# Substitutions in a nanobody designed against a DUF4829 domain-containing protein

The target is a DUF4829 domain-containing protein from Lachnospira eligens.

Target sequence: MEDAVKVIKRKFKHMKGFELHKVYFVDDEFSESTLQAVNAKGKKQGWTEKFTQVVYFQTDFQTPIKESDINNPEWEANTEYIHYGWTLARSDGGKWRIISEGY

Starting nanobody, numbered sequentially along the chain: QVQLQESGGGLVQAGGSLRLSCAASGRTFGIKAMGWYRQAPGKERELVATISAGGSEDYADSVRGRFTIARDNAKNTVYLQMNSLNPEDTAVYYCNAVQRNLITDELTDYWGQGTQVTVSS

Backbone model:
């Protein structure tokens, strides 16, 4: 869990002009069908590991003032996004990967 | 499961104002939109207003300019400010939330129990 939070924090550290305000743990429940869906989505993204754990987080973050600093076409400049969701997954002992994000 | 609790309905004279509130609780991750619908006796439930998580608003033509939707994300609450009310606004008002499964992209609607708004002439 704490290592998954570090993945989110590191992502925001590399996004110039963004401010990460809060991170919320939401849930780490998963079923066999959820694991199957996560693995299918990860494979489409090019991940080769078999995921065995899933975690859901939310963040509150502020986008930069400059539109040119926005790195996601769905994000507006100078806007606070509240309770924006993040799905992370990993293999046993593996690194956490971001599988999906958004509302 | 998302639970929606409406408040703020009641009886008001024509030309008056009311403010509805709807608080979401439970598993509130992935809520991409919230909104208000209404149903008058003998009519179909109709859209009144919606607001996305990013703040984009949409209104039915019949309420545009009179009603304002707003969202307080910190409280997981949506509001409907209803001004210049007329008897045709009389209805049960329902809160709606649309939740997206972030993995499968499947959408689920949640509904409140409704709150009565009655506008007398």
């Amino acid at each position: 869990m704490e290592d998954a939070v570090k993945v989110i924090k590191r992502k925001f550290k590399h996004m110039k002009g963004f401010e990460l305000h809060k991170v919320y743990f939401v849930d780490d429940e998963f079923s066999e069908s959820t694991l199957q869906a996560v693995n299918a989505k990860g494979k489409k993204q090019g991940w080769t590991e078999k995921f065995t754990q899933v975690v859901y987080f939310q963040t509150d973050f502020q986008t930069p003032i400059k539109e040119s600093d926005i790195n996601n076409p769905e994000w507006e400049a100078n806007t606070e996004y509240i309770h924006y969701g993040w799905t992370l997954a990993r293999s046993d002992g593996g690194k956490w990967r971001i599988i999906s994000e958004g509302y | 499961q998302v639970q929606l609790q409406e408040s703020g309905g009641g009886l008001v004279q024509a030309g008056g104002s009311l403010r509805l509130s709807c608080a979401a609780s439970g598993r509130t991750f992935g809520i991409k939109a919230m909104g208000w619908y209404r149903q008058a006796p003998g009519k179909e439930r109709e859209l009144v207003a919606t607001i996305s998580a990013g703040g984009s608003e949409d209104y039915a033509d019949s309420v545009r300019g009179r009603f304002t939707i707003a969202r307080d994300n910190a409280k997981n609450t949506v509001y409907l400010q209803m001004n210049s009310l007329n008897p045709e606004d009389t209805a049960v008002y329902y809160c709606n939330a649309v939740q997206r499964n972030l993995i499968t992209d499947e959408l689920t609607d949640y509904w409140g129990q409704g709150t009565q708004v009655t506008v007398s002439s």

All structures and binding changes described here are computational predictions, not laboratory measurements.

## Round 1: D to H at position 105

Substituting D to H at position 105 diminishes predicted binding. The binder's D105, in CDR3, only grazes the target's K41, yet the histidine variant cannot be placed reliably on the target. Losing a negative charge near that lysine may be responsible. The starting design remains the running best.

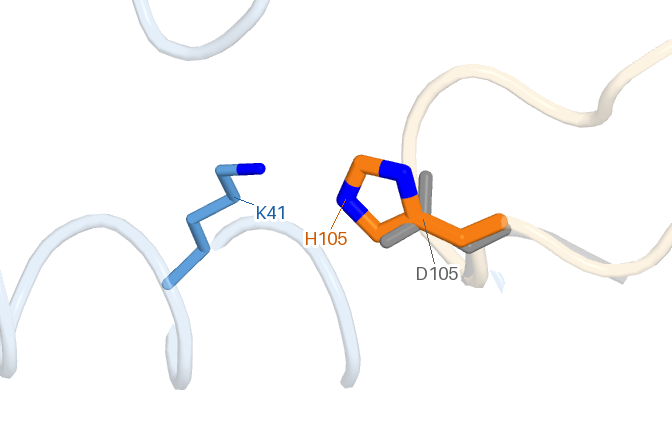
D to H at position 105 beside the target's K41, with the old side chain gray, the new one orange and target residues blue. In every panel, a dashed line is a polar contact in that particular model; a bond that most other predictions lack is treated as absent in the text.

## Round 2: G to N at position 30, A to G at position 53

This variant is predicted to be beneficial. The binder's position 30, in CDR1, skims the target's Y103 both before and after. In CDR2, A53 packs against that tyrosine, whereas glycine hardly reaches it. The binder's K32 also loses its packing there, but its framework residue N73 gains hydrogen bonds to the target's Y103 and I82 backbone.

A slight resettling may favor these bonds, although neither substitution can be credited alone. Both are carried forward.

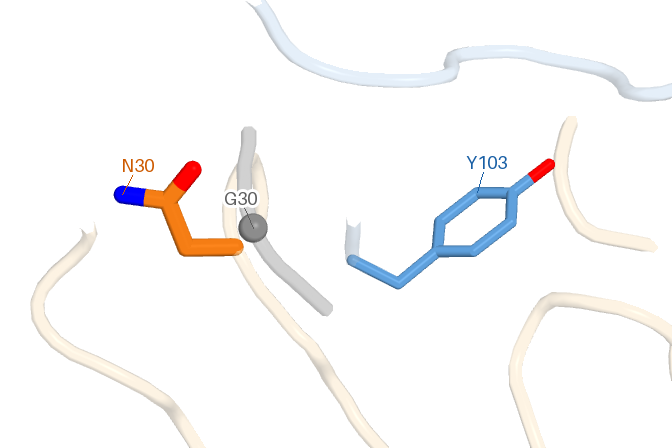
G to N at position 30, with the target's Y103.

## Round 3: K to Y at position 32, I to L at position 103

Relative to the running best, this pair is likely to be highly detrimental, and no credible complex emerges. The binder's K32, in CDR1, is peripheral, but its I103, in CDR3, rests against the target's A37, V38, Y56 and T87. Leucine is similarly hydrophobic but branches differently and may fit this patch less well, though the tyrosine could also be at fault.

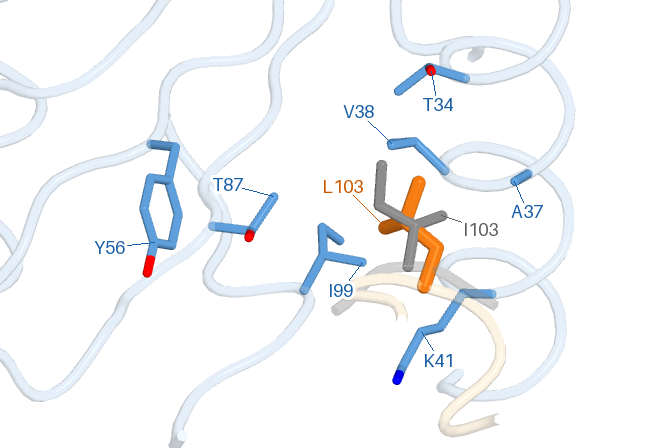
I to L at position 103, with the target's A37, V38, Y56 and T87.

## Round 4: G to Y at position 53, R to Y at position 100

Judged against the running best, this variant's predicted hold is far looser. The binder's R100, in CDR3, hydrogen bonds to the backbone of the target's E101 and Y103, an arrangement tyrosine is unlikely to reproduce. The other substitution puts a large ring where glycine lies near the target's Y103. No dependable binding mode remains to show which matters more.

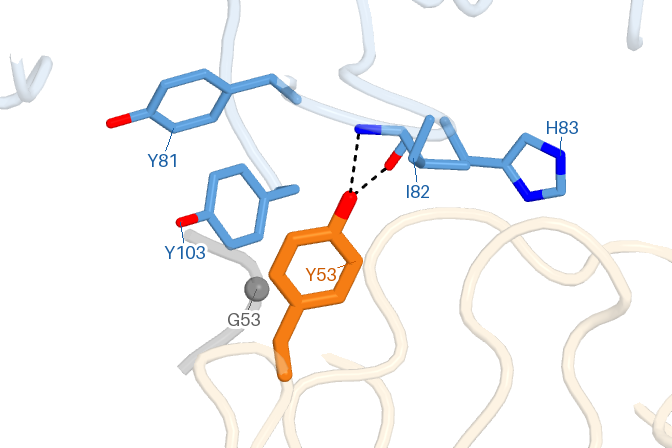
G to Y at position 53, with the target's I82, H83 and Y103.

## Round 5: R to Y at position 100, I to V at position 103

Together these substitutions sharply diminish predicted binding, leaving the nanobody's position uncertain. The binder gives up the arginine that bonds to the target's backbone and shortens the side chain lying against the target's A37 and V38. Either change could undermine CDR3.

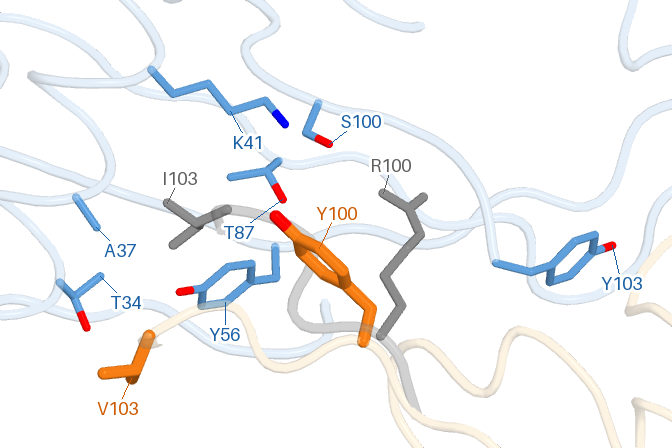
I to V at position 103 and R to Y at position 100, laid onto the earlier design's pose, with the target's A37, Y56, S100 and Y103.

## Round 6: G to I at position 53

The computed verdict on this substitution is strongly detrimental. The binder's G53 makes only glancing contact with the target's Y103, yet isoleucine alone prevents a reliable placement. This suggests that the site has little room for a branched side chain, or that CDR2 benefits from glycine's backbone freedom.

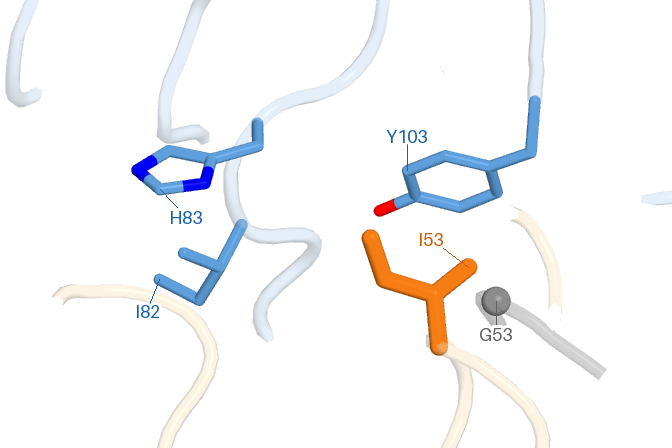
G to I at position 53, with the target's I82, H83 and Y103.

## Round 7: R to K at position 27, R to W at position 100

This pair is likely to be very damaging to binding, and yields no convincing complex. Lysine conserves the charge of the binder's R27, a CDR1 residue that here just brushes the target's D27. Tryptophan removes the charge and flexible reach of the binder's R100, making it the likelier, though unproven, cause.

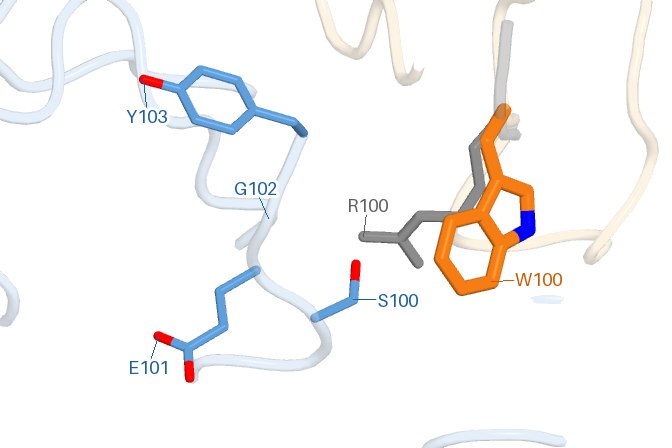
R to W at position 100, with the target's S100, E101, G102 and Y103.

## Round 8: D to Y at position 105

With this substitution, the modelled hold on the target is much looser. In the running best, the binder's D105 forms a salt bridge with the target's K41. Tyrosine cannot supply that charge pairing and, like histidine, leaves no settled pose. Both results point to a preference for an acidic side chain.

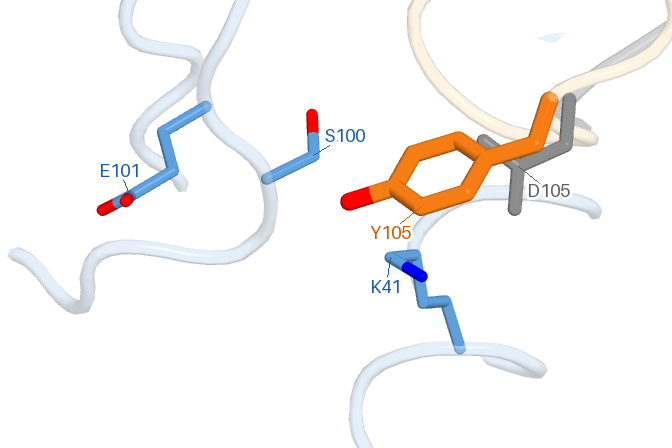
D to Y at position 105, with the target's K41, S100 and E101.

## Round 9: G to Q at position 54, T to W at position 104

Predicted binding is greatly diminished in this variant. The binder's G54, in CDR2, lightly touches the target's Y81 and Y103, while its T104, in CDR3, grazes the target's helical A37. Both substitutions add bulk, but with no trustworthy structure, these faint contacts cannot explain the loss.

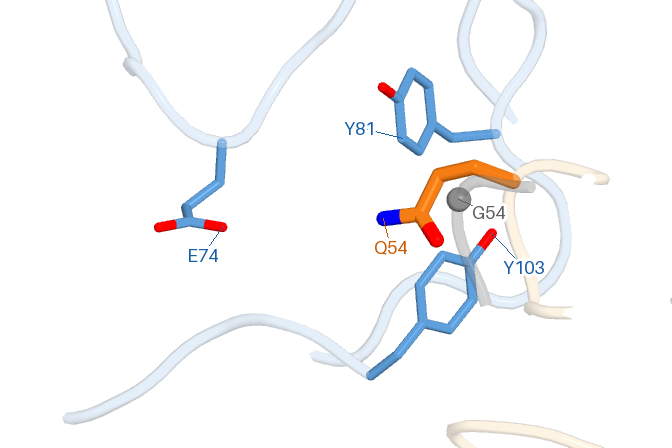
G to Q at position 54, with the target's E74, Y81 and Y103.

## Round 10: I to E at position 103, D to L at position 105

This variant is computed to be severely detrimental and cannot be placed with confidence. Glutamate brings a charge to the largely nonpolar patch around the target's A37 and V38, while leucine removes the binder's salt bridge partner for the target's K41. Both sites plausibly receive unsuitable chemistry.

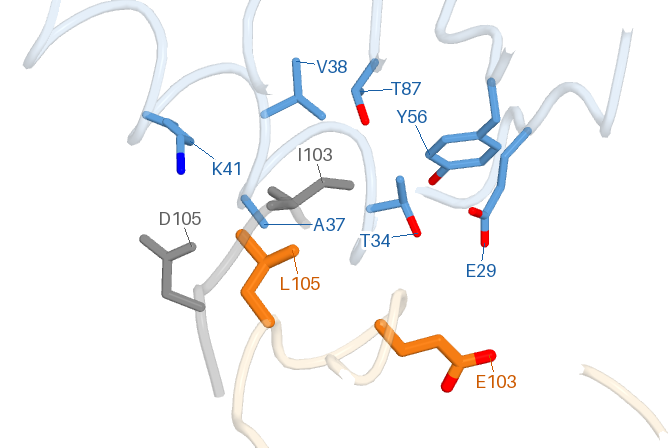
I to E at position 103 and D to L at position 105, laid onto the earlier design's pose, with the target's A37, V38, K41 and Y56.

## Round 11: R to I at position 27, R to W at position 100

Compared with the running best, these substitutions are expected to harm binding greatly, and no reliable arrangement is found. The binder loses a charge near the target's D27, along with the arginine that bonds to the target's E101 and Y103 backbone. Tryptophan at position 100 is shared with round 7, which strengthens the suspicion without isolating it.

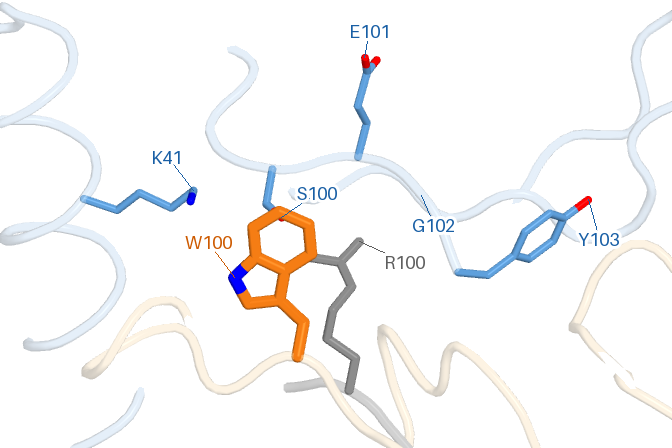
R to W at position 100, with the target's K41, S100, E101 and Y103.

## Round 12: K to Y at position 32, T to Y at position 104

This variant's predicted grip is far weaker, with no well-defined complex. The binder's K32 and T104 only skim the target's Y103 and A37, respectively. Aromatic rings might crowd these margins or disturb the loops, but the contacts do not settle the cause.

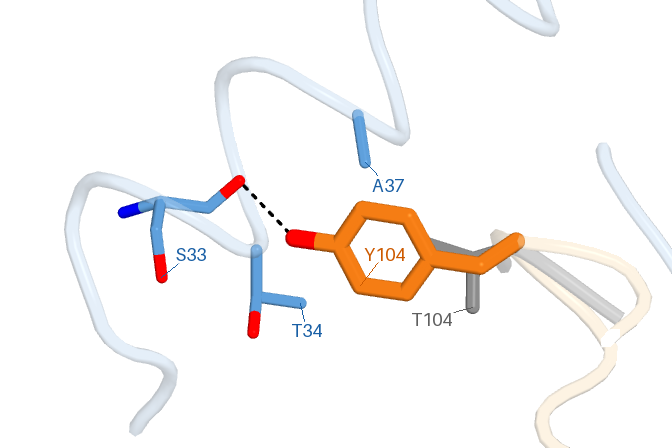
T to Y at position 104, with the target's S33, T34 and A37.

## Round 13: I to W at position 31, R to I at position 100

These substitutions diminish predicted binding. The binder's position 31, in CDR1, stays at the edge of the target's Y103. Its I100 merely grazes that tyrosine and cannot make arginine's side-chain hydrogen bonds.

The binder's N30 gains a bond to the target's G102 backbone and packs against the target's Y103. However, the binder's F29 loses its packing with the target's V26, and its N73 loses bonds to the target's I82 and H83. These losses appear to outweigh the gains, and the round 2 design remains the running best.

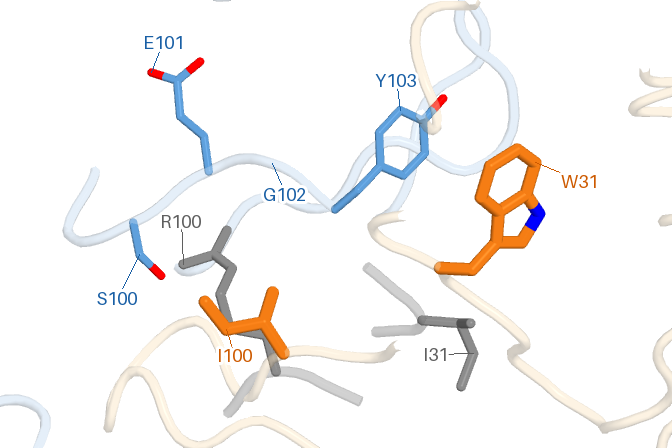
R to I at position 100 and I to W at position 31, with the target's E101, G102 and Y103.

## Round 14: L to P at position 102

The computed verdict on this substitution is strongly beneficial. The binder's L102, in CDR3, packs against the target's G85; proline instead meets the target's Y56 and retains the backbone hydrogen bond to the target's S100. The binder's R27 forms a salt bridge with the target's D27. Its N30 and R100 both gain bonds to the target's G102 backbone, although the arginine releases the target's E101.

Proline restricts backbone motion and packs well against aromatic rings, so it may hold CDR3 in a shape suited to this surface. It is carried forward.

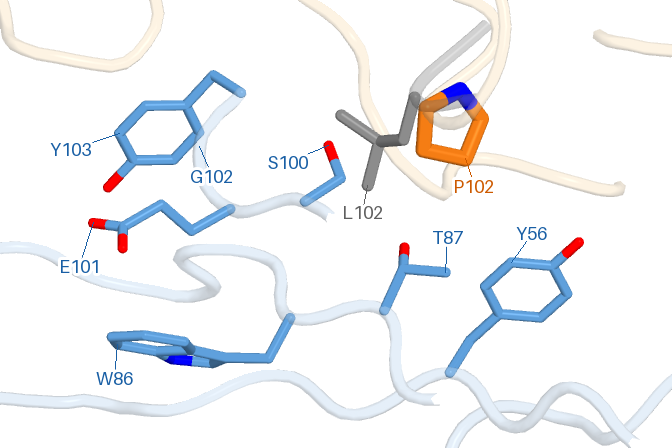
L to P at position 102, with the target's Y56, S100 and G102.

## Round 15: G to Y at position 53, I to F at position 103

Relative to the new running best, this pair is likely to be highly detrimental. The binder's Y53 packs against the target's I82 and Y103 and bonds to the I82 backbone. Its F103 trades the target's A37 for F30, T34, Y56 and T87, while keeping V38.

Meanwhile, the binder's N73 loses its hold on the target's I82, its R27 loses the salt bridge, and its R100 approaches the target's like-charged K41. The larger rings seem to gain local contact by displacing the wider interface.

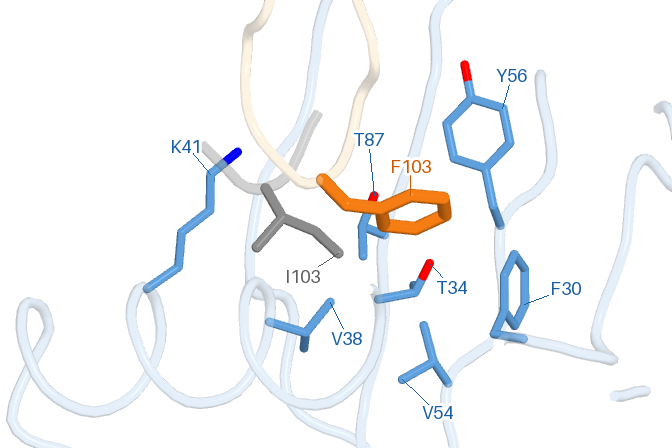
I to F at position 103, with the target's F30, T34, V38, Y56 and T87.

## Round 16: G to R at position 53, I to L at position 103

This variant's modelled hold is far looser, and its placement is unreliable. Arginine adds length and charge to the binder near the target's Y103, while leucine reshapes the side chain facing the target's A37 and V38. Crowding at position 53 would agree with round 6, but leucine may contribute too.

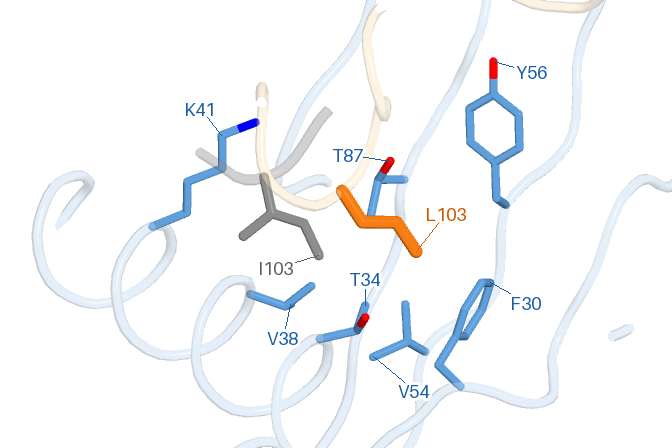
I to L at position 103, with the target's T34, V38, Y56 and T87.

## Round 17: G to S at position 53, I to Y at position 103

Predicted binding falls steeply with this pair. The binder's S53 packs against the target's Y103, and its new tyrosine spreads across the target's T34, V38, V54, Y56 and T87, with a backbone bond to K41. Despite these and other new contacts, the binder loses the R27 salt bridge and the bonds from its N30 and N73 to the target's G102 and I82 backbones. As in round 15, broader packing appears to cost well-placed polar contacts.

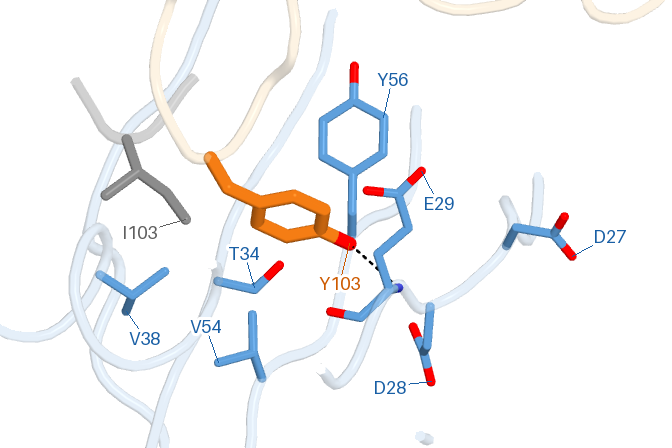
I to Y at position 103, with the target's T34, V38, V54 and Y56.

## Round 18: G to L at position 54, D to N at position 109

This variant is predicted to be beneficial. Where the binder's G54 only brushes the target's Y81 and Y103, leucine packs against both and against the target's E74. Position 109, in CDR3, makes no persistent target contact with either side chain. Nonpolar packing on the tyrosines is the more direct explanation, though removing a charge could also help. Both substitutions are carried forward.

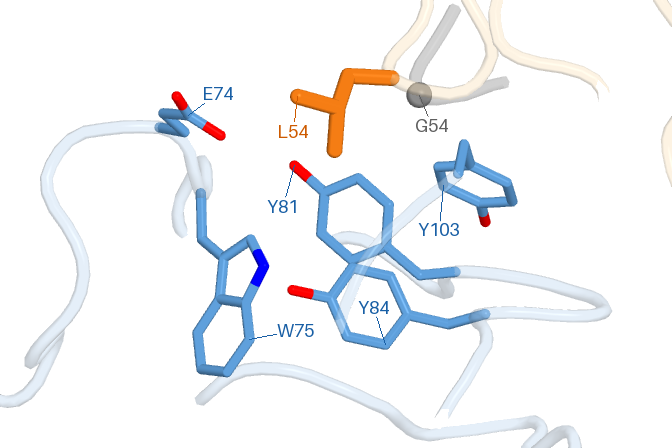
G to L at position 54, with the target's E74, Y81 and Y103.

## The final design

The best design overall combines the substitutions of rounds 2, 14 and 18. Its interface is confidently modelled, and its predicted binding is far better than that of the start.

Final nanobody: QVQLQESGGGLVQAGGSLRLSCAASGRTFNIKAMGWYRQAPGKERELVATISGLGSEDYADSVRGRFTIARDNAKNTVYLQMNSLNPEDTAVYYCNAVQRNPITDELTNYWGQGTQVTVSS

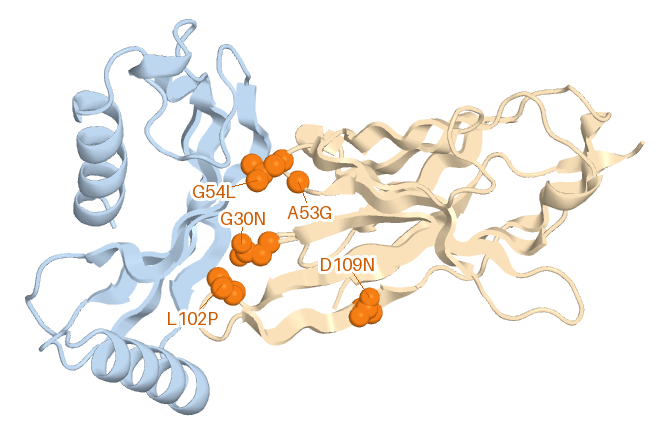
The whole final complex, with the target pale blue, the binder pale orange and side chains that differ from the start as orange spheres.

## What the target wants from a binder

In CDR3, the predictions favor arginine at position 100 to bond with the target's S100, G102 and Y103, and proline at 102 against the target's Y56. They favor a compact hydrophobic isoleucine at 103 against the target's A37 and V38, and aspartate at 105 near its K41. Every replacement of the binder's R100 or I103 fares worse, though always alongside another substitution.

Elsewhere, the modelled interface rests on the binder's aromatic F29 against the target's V26, Y56 and Q58, and its nonpolar L54 against the target's Y81 and Y103. Asparagines at binder positions 30 and 73 supply hydrogen bonds to the target's backbone. Glycine is favored at binder position 53.

The predictions argue against bulk at binder position 53 and loss of the acid at 105 and, less certainly, against aromatic rings at 32, 100, 103 and 104. Added packing appears useful only when it preserves the surrounding polar contacts.